Interviewer: The target is RNA 2',3'-cyclic phosphodiesterase from Pseudonocardiaceae.

Target sequence: MTRLFTALPLPDAAADHLAGQLADRLPTTPSGLRLIPREQWHITVGFYGEDDPNQRAARLHERVKNLRAPRLSLAGSGTFSGVCWVGVDTGGPALGALAEAADAAAGGHARYTPHLTVARCPKGSPLAEGMARALGDYRGPEWTAGELVLFRSELGSAGPVYTPVDQVRLRTTG

Starting minibinder: MTLEEFEKVVREEYEEFKKEVDVNEIQNPEDFLEAFFDWFTERFKEKRGGEELTDEQAKEHRRVADELWFAR

Here is the predicted structure of the unmutated complex.
């Protein structure tokens, strides 16, 4: 049994664009605001807790085999409970269908809301809202998310460490 | 403090965390783990004269928080 989740990684062009905008809009990080390292940026699709990696991978491959890669862009921002996130824009239902196929509801939330977490701060601090306001008009480049990655998450003293354990190429045509 | 004693502190502080945070608003377990960890660390430090968590305590906190998320 291994702690597992499924996510869409960001391509370099999208990550570079966001990183540049963060540097421009937050040239210094306010005390108490913790930026998420770029290496940890991902769009979670499903989170399973302790699960069998072979069974989860097999289920994932079977359920997504006929699904199309979603076309995505990062857009807008928001907060919840001391978290600042950047939103995900899609041109149709492909991301929602992918999330359903990846058992997004197994992570304990009935509604799938795709997002990219970019910063955290203590609850009650205005820093996350301030950052979200600064990013409210953010729009990044479009990309086709053609790779779905199953990650092992190991809980370390400095936070989770992610290791890819499987990947699925999604259909980009037909 | 032993890790067993620490776990009890974490679980007691979770009851206080829930009074300040609507845990049903949190979209995934990673956001939950880090929100509770940051909240807890500041309270732990405040209550104990600036004491930082050891590496073992930080790992234990995250283990307990993950368990709490999936038990909800």
């Amino acid at each position: 049994m291994t702690r597992l989740f499924t996510a869409l990684p960001l391509p370099d062009a999208a990550a570079d664009h966001l990183a540049g905008q963060l540097a421009d809009r937050l040239p210094t990080t306010p005390s108490g605001l913790r930026l998420i390292p770029r290496e940890q940026w991902h769009i979670t699709v499903g989170f399973y807790g302790e699960d069998d990696p072979n069974q989860r991978a097999a289920r994932l491959h079977e359920r997504v085999k006929n699904l199309r890669a979603p076309r995505l862009s990062l857009a807008g921002s928001g907060t919840f409970s001391g978290v600042c996130w950047v939103g995900v824009d899609t041109g149709g239902p492909a991301l929602g269908a992918l999330a359903e196929a990846a058992d997004a509801a197994a992570g304990g939330h009935a509604r799938y809301t795709p997002h990219l977490t970019v910063a955290r701060c203590p609850k009650g601090s205005p820093l996350a809202e301030g950052m979200a306001r600064a990013l409210g008009d953010y729009r990044g480049p479009e990309w086709t998310a053609g790779e779905l990655v199953l990650f092992r998450s190991e809980l370390g003293s400095a936070g989770p460490v992610y290791t890819p354990v499987d990947q699925v190429r999604l259909r980009t045509t037909g | 403090m032993t890790l067993e004693e620490f776990e009890k502190v974490v679980r007691e502080e979770y009851e206080e965390f829930k009074k300040e945070v609507d845990v049903n608003e949190i979209q995934n377990p990673e956001d939950f783990l880090e929100a509770f960890f940051d909240w807890f660390t500041e309270r732990f430090k405040e209550k104990r004269g600036g004491e930082e968590l050891t590496d073992e305590q930080a790992k234990e906190h995250r283990r307990v928080a993950d368990e709490l998320w999936f038990a909800r």

Designer: None of these binders has been made or tested, so all structures and binding effects are predictions.

Interviewer: What does D31V do in the binder's second helix?

Designer: Predicted binding is weaker. The aspartate hydrogen-bonds to target H115 and T117, forms a salt bridge with R120 and rests against F80. Valine cannot make those polar bonds, which may be why the model cannot place this variant reliably.

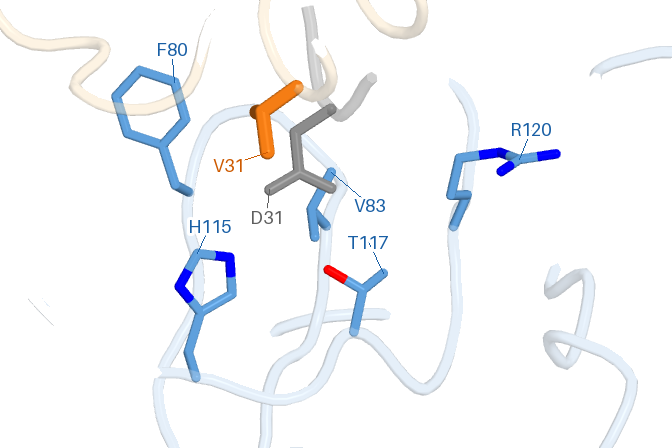
D31V, with the old side chain gray, the new one orange, and target F80, V83, H115, T117 and R120 blue. Only one of the repeated predictions is pictured each time, with dashes for its possible hydrogen bonds; the text counts only contacts that most of the models share.

Interviewer: And E25I, in the loop before that helix?

Designer: The binder is less likely to bind, by the model, so the start remains the incumbent. Glutamate only grazes target F80, S81 and H109, yet with isoleucine the binder's placement becomes uncertain. Such faint contacts don't explain the loss.

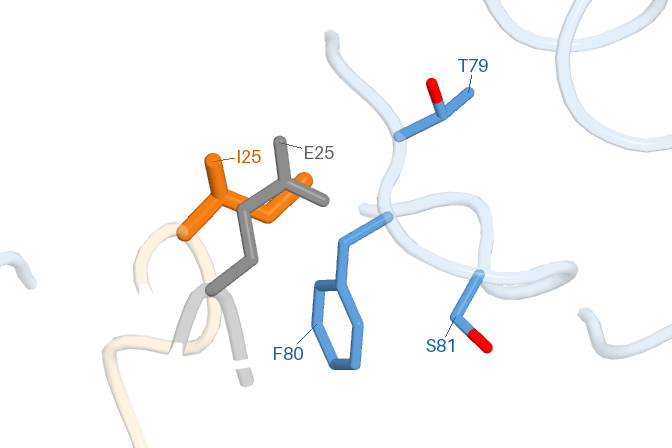
E25I beside target T79, F80 and S81.

Interviewer: What about V21F, in the same loop?

Designer: The modelled interaction gets much stronger, making this the incumbent. Valine lies against target K123, whereas phenylalanine meets S81. Binder P29 also gains a backbone hydrogen bond to target R3, though binder D31 loses its bond to target T117. The larger ring may seat the binder better against this target loop.

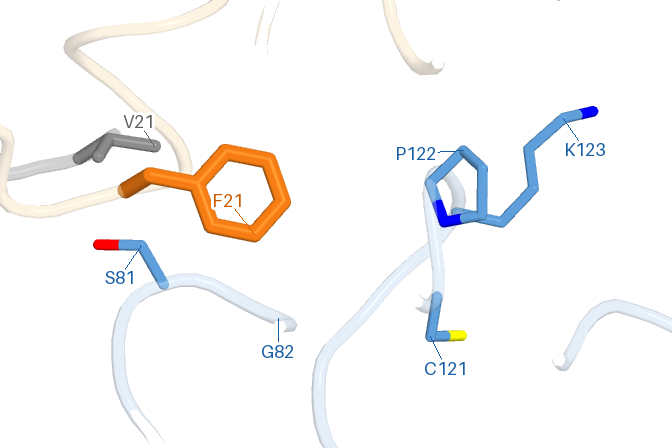
V21F with target S81, G82, C121, P122 and K123.

Interviewer: How does E46D fare in the second helix?

Designer: It weakens predicted binding and is dropped. Glutamate forms a salt bridge with target K123, while aspartate holds no lasting contact. The charge is the same, but a side chain one carbon shorter probably cannot reach.

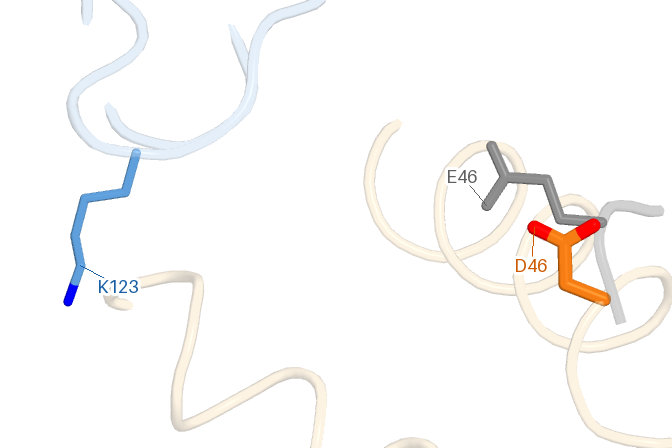
E46D and target K123.

Interviewer: What happens with L53R, in the loop before the third helix?

Designer: Predicted binding is far weaker. Leucine just brushes target S157, and the arginine variant has no dependable placement. A long, charged side chain may be hard to accommodate here, but the contacts leave the cause open.

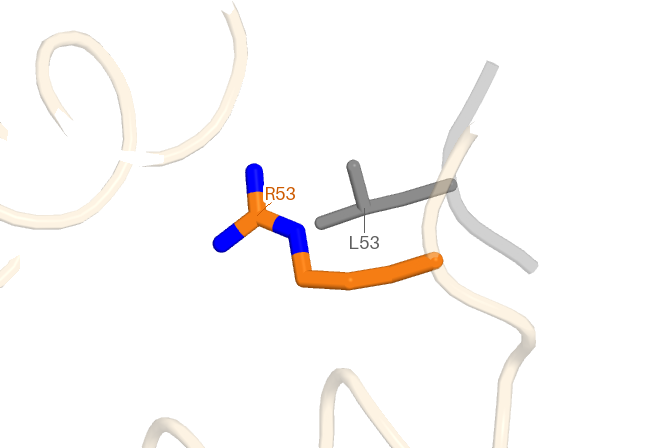
L53R, with no target residue close enough to be drawn.

Interviewer: Back at position 21, what does F21T give?

Designer: A weaker modelled interaction, so phenylalanine stays. Threonine touches target K123 instead of S81, much as valine does, and binder P29 loses its backbone bond to target R3. Both small, branched residues seem to lack the ring's reach and surface.

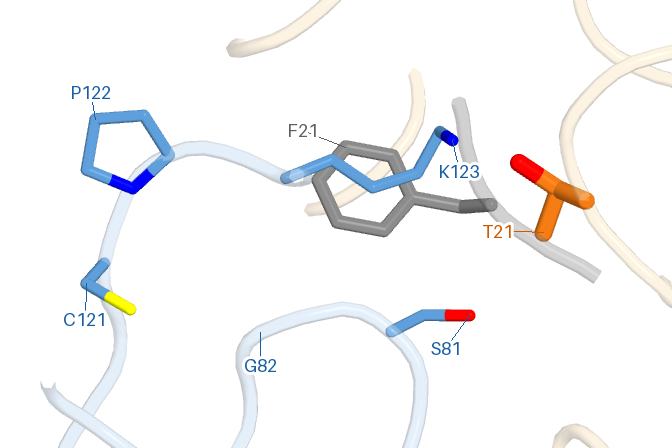
F21T near target S81, G82, C121, P122 and K123.

Interviewer: And Q27L, further along that loop?

Designer: By the model, this variant is far less likely to bind. Glutamine hydrogen-bonds to target T113 and leans on H115. Leucine touches both and adds W85, but cannot form the bond. I infer that this partly polar patch suits a side chain able to hydrogen-bond.

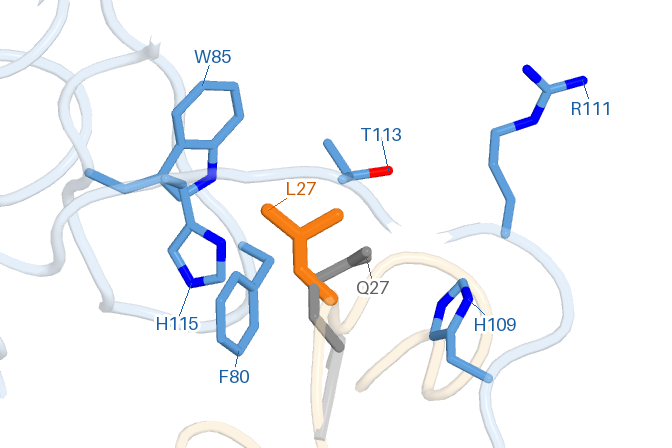
Q27L among target F80, W85, H109, R111, T113 and H115.

Interviewer: What comes of A35L, in the second helix?

Designer: Predicted binding is stronger, and the mutation joins the incumbent. Alanine hardly reaches target V83 and R120, while leucine nestles against G82, R120 and P122, apparently filling spare room. Binder F21 also gains target G82, P122 and G124. Binder Q27 loses its bond to target T113, so that particular bond looks dispensable.

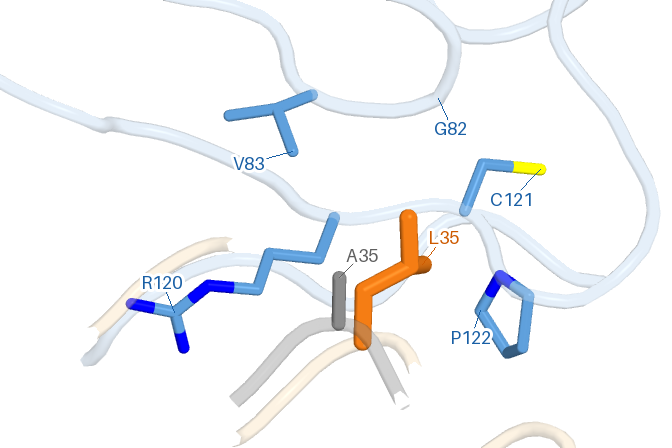
A35L with target G82, V83, R120, C121 and P122.

Interviewer: Next door, how does E34D compare?

Designer: Predicted binding is about the same, so the incumbent stands. Glutamate forms a salt bridge with target R3 and touches R120 and P160. Aspartate pairs with R120 instead, as does binder D38, while binder D31 loses that pairing. The exchanges may roughly cancel.

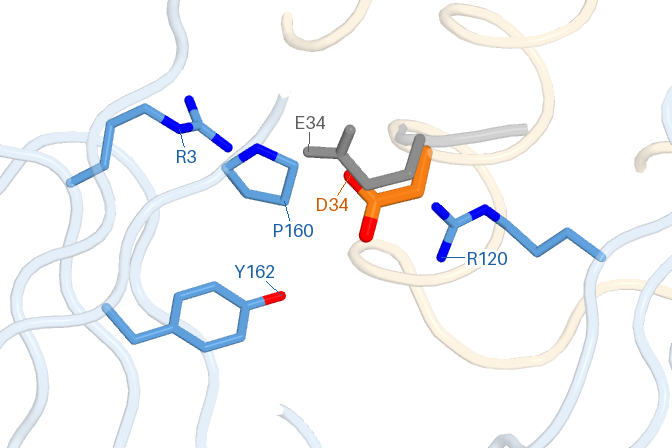
E34D amid target R3, R120, P160 and Y162.

Interviewer: What about L33Y, on the same helix?

Designer: The modelled interaction gets weaker. Tyrosine touches target R3 and F47 just as leucine does, but binder E34 loses its salt bridge to target R3, and binder R62 its hydrogen bonds to target S153. The extra bulk may push neighbouring contacts apart.

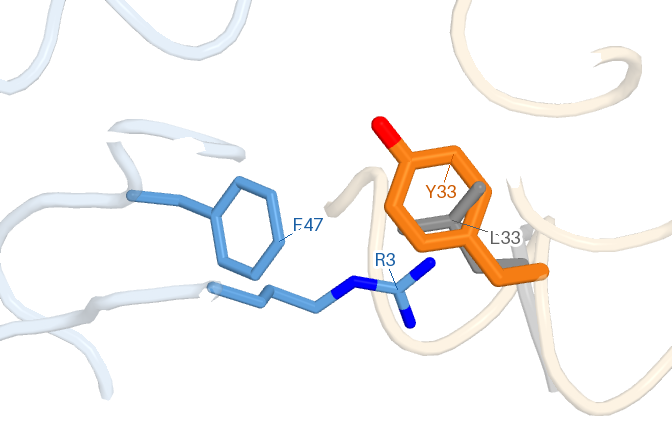
L33Y beside target R3 and F47.

Interviewer: And L33V at that position?

Designer: This step strengthens predicted binding and is carried forward. Valine gives up leucine's packing against target R3 and F47, only skimming R3. Meanwhile binder E30 gains a salt bridge to target R3, and binder D55 and A58 reach target S157. Taken with the tyrosine result, this suggests a smaller residue lets the surrounding surface settle.

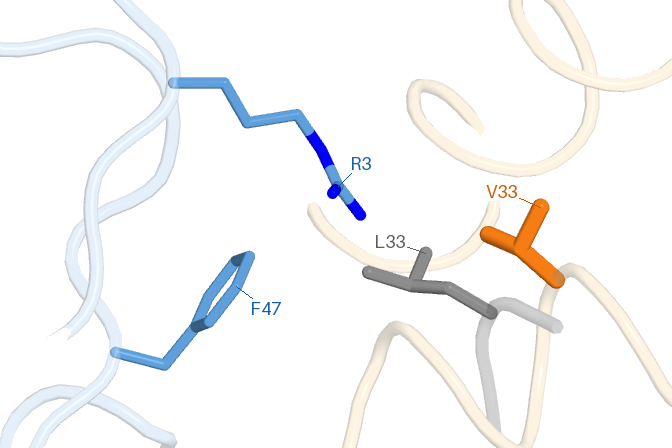
L33V beside target R3 and F47.

Interviewer: What does the same swap do in the loop, as L53V?

Designer: It makes binding more likely, by the model, and gives a new incumbent. Leucine has no persistent target contact by now, whereas valine sits against target S157. Binder D31 also regains a hydrogen bond to target H115, lost in the previous step. A compact side chain seems to fit this edge better than leucine or arginine.

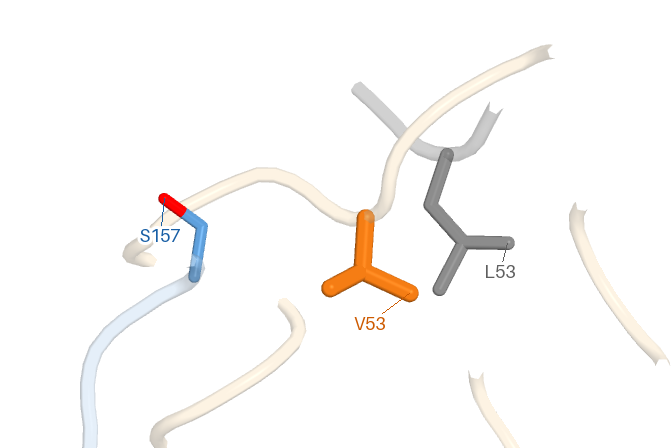
L53V next to target S157.

Interviewer: How about E20N, in the first helix?

Designer: The modelled interaction is essentially unchanged, and glutamate stays. Either residue only grazes target S125, so the charge probably matters little here.

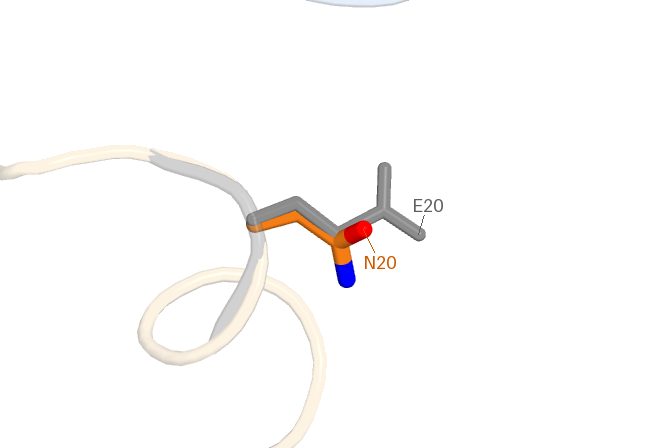
E20N, with no target residue near enough to show.

Interviewer: What does E25F do in the following loop?

Designer: Predicted binding holds level, so the mutation is not kept. In this incumbent, glutamate hydrogen-bonds to the backbone of target S81. Phenylalanine merely brushes target F80 and S81, while binder N28 gains contact with F80, perhaps compensating. Greasiness alone therefore seems a poor explanation for the isoleucine result, though that comes from a different background.

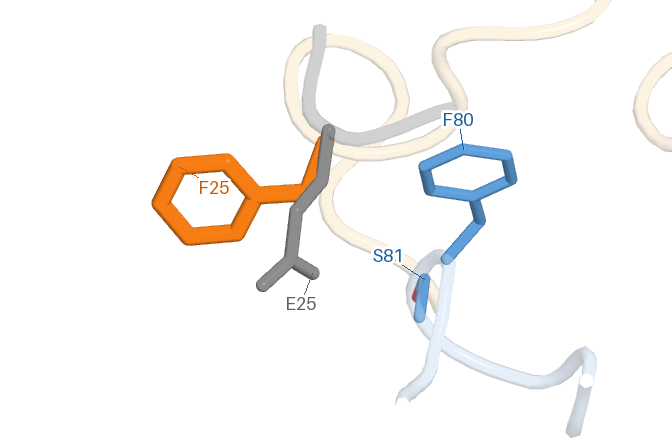
E25F near target F80 and S81.

Interviewer: And N28S, just before the second helix?

Designer: The model finds it about as likely to bind, and asparagine stays. Asparagine rests on target H115 and serine on F80, plausibly an even trade between small polar residues.

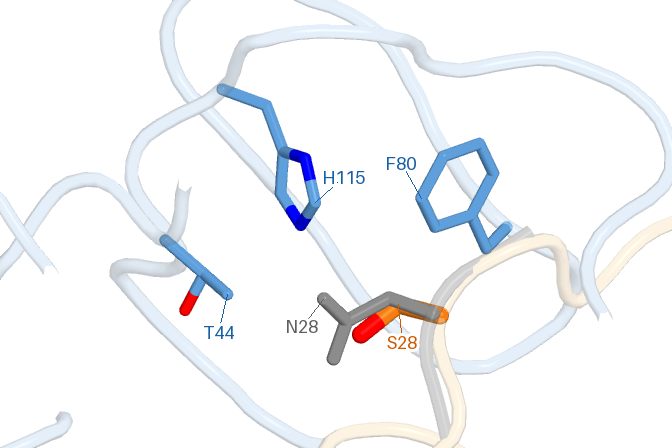
N28S with target T44, F80 and H115.

Interviewer: Which design ranks highest overall?

Designer: The one carrying V21F+L33V+A35L+L53V, whose predicted binding is far stronger than the start's, with a confidently modelled interface.

Its sequence: MTLEEFEKVVREEYEEFKKEFDVNEIQNPEDFVELFFDWFTERFKEKRGGEEVTDEQAKEHRRVADELWFAR

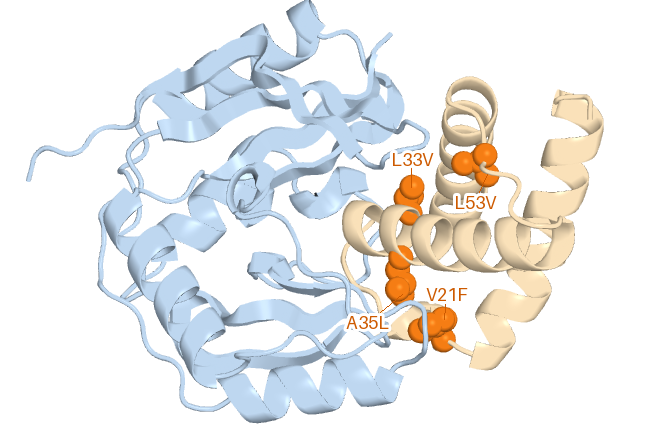
The whole final complex, with the target pale blue, the binder pale orange and the V21F+L33V+A35L+L53V side chains as orange spheres.

Interviewer: What does this target want from a binder?

Designer: The predictions favor a polar centre with well-fitted hydrophobic residues beside it. At the centre, they prefer aspartate at binder position 31, bonding to target H115 and T117, and glutamine at 27, which ends up bonding to the backbone of target A110. Alongside, they favor an aromatic ring at 21, against target S81, G82, P122 and G124, and leucine at 35, against target G82, V83 and R120. Positions 33 and 53 do best with compact valine.

Acidic residues also meet the target's basic ones: binder E34 and D38 pair with target R120, binder E42 with target K123, and binder D66 with target R3. Binder E30 hydrogen-bonds to target H42 and T44, while binder P29 and F70 cover target F47. Of these binder positions only 34 is varied, and it accepts either acid, so the others' roles rest on the modelled structure alone.

The predictions argue against the hydrophobic swaps Q27L and D31V, small residues at 21, isoleucine at 25, tyrosine at 33, a shortened acid at 46 and arginine at 53. They reward size matched to each site, with more bulk at 21 and 35 and less at 33 and 53.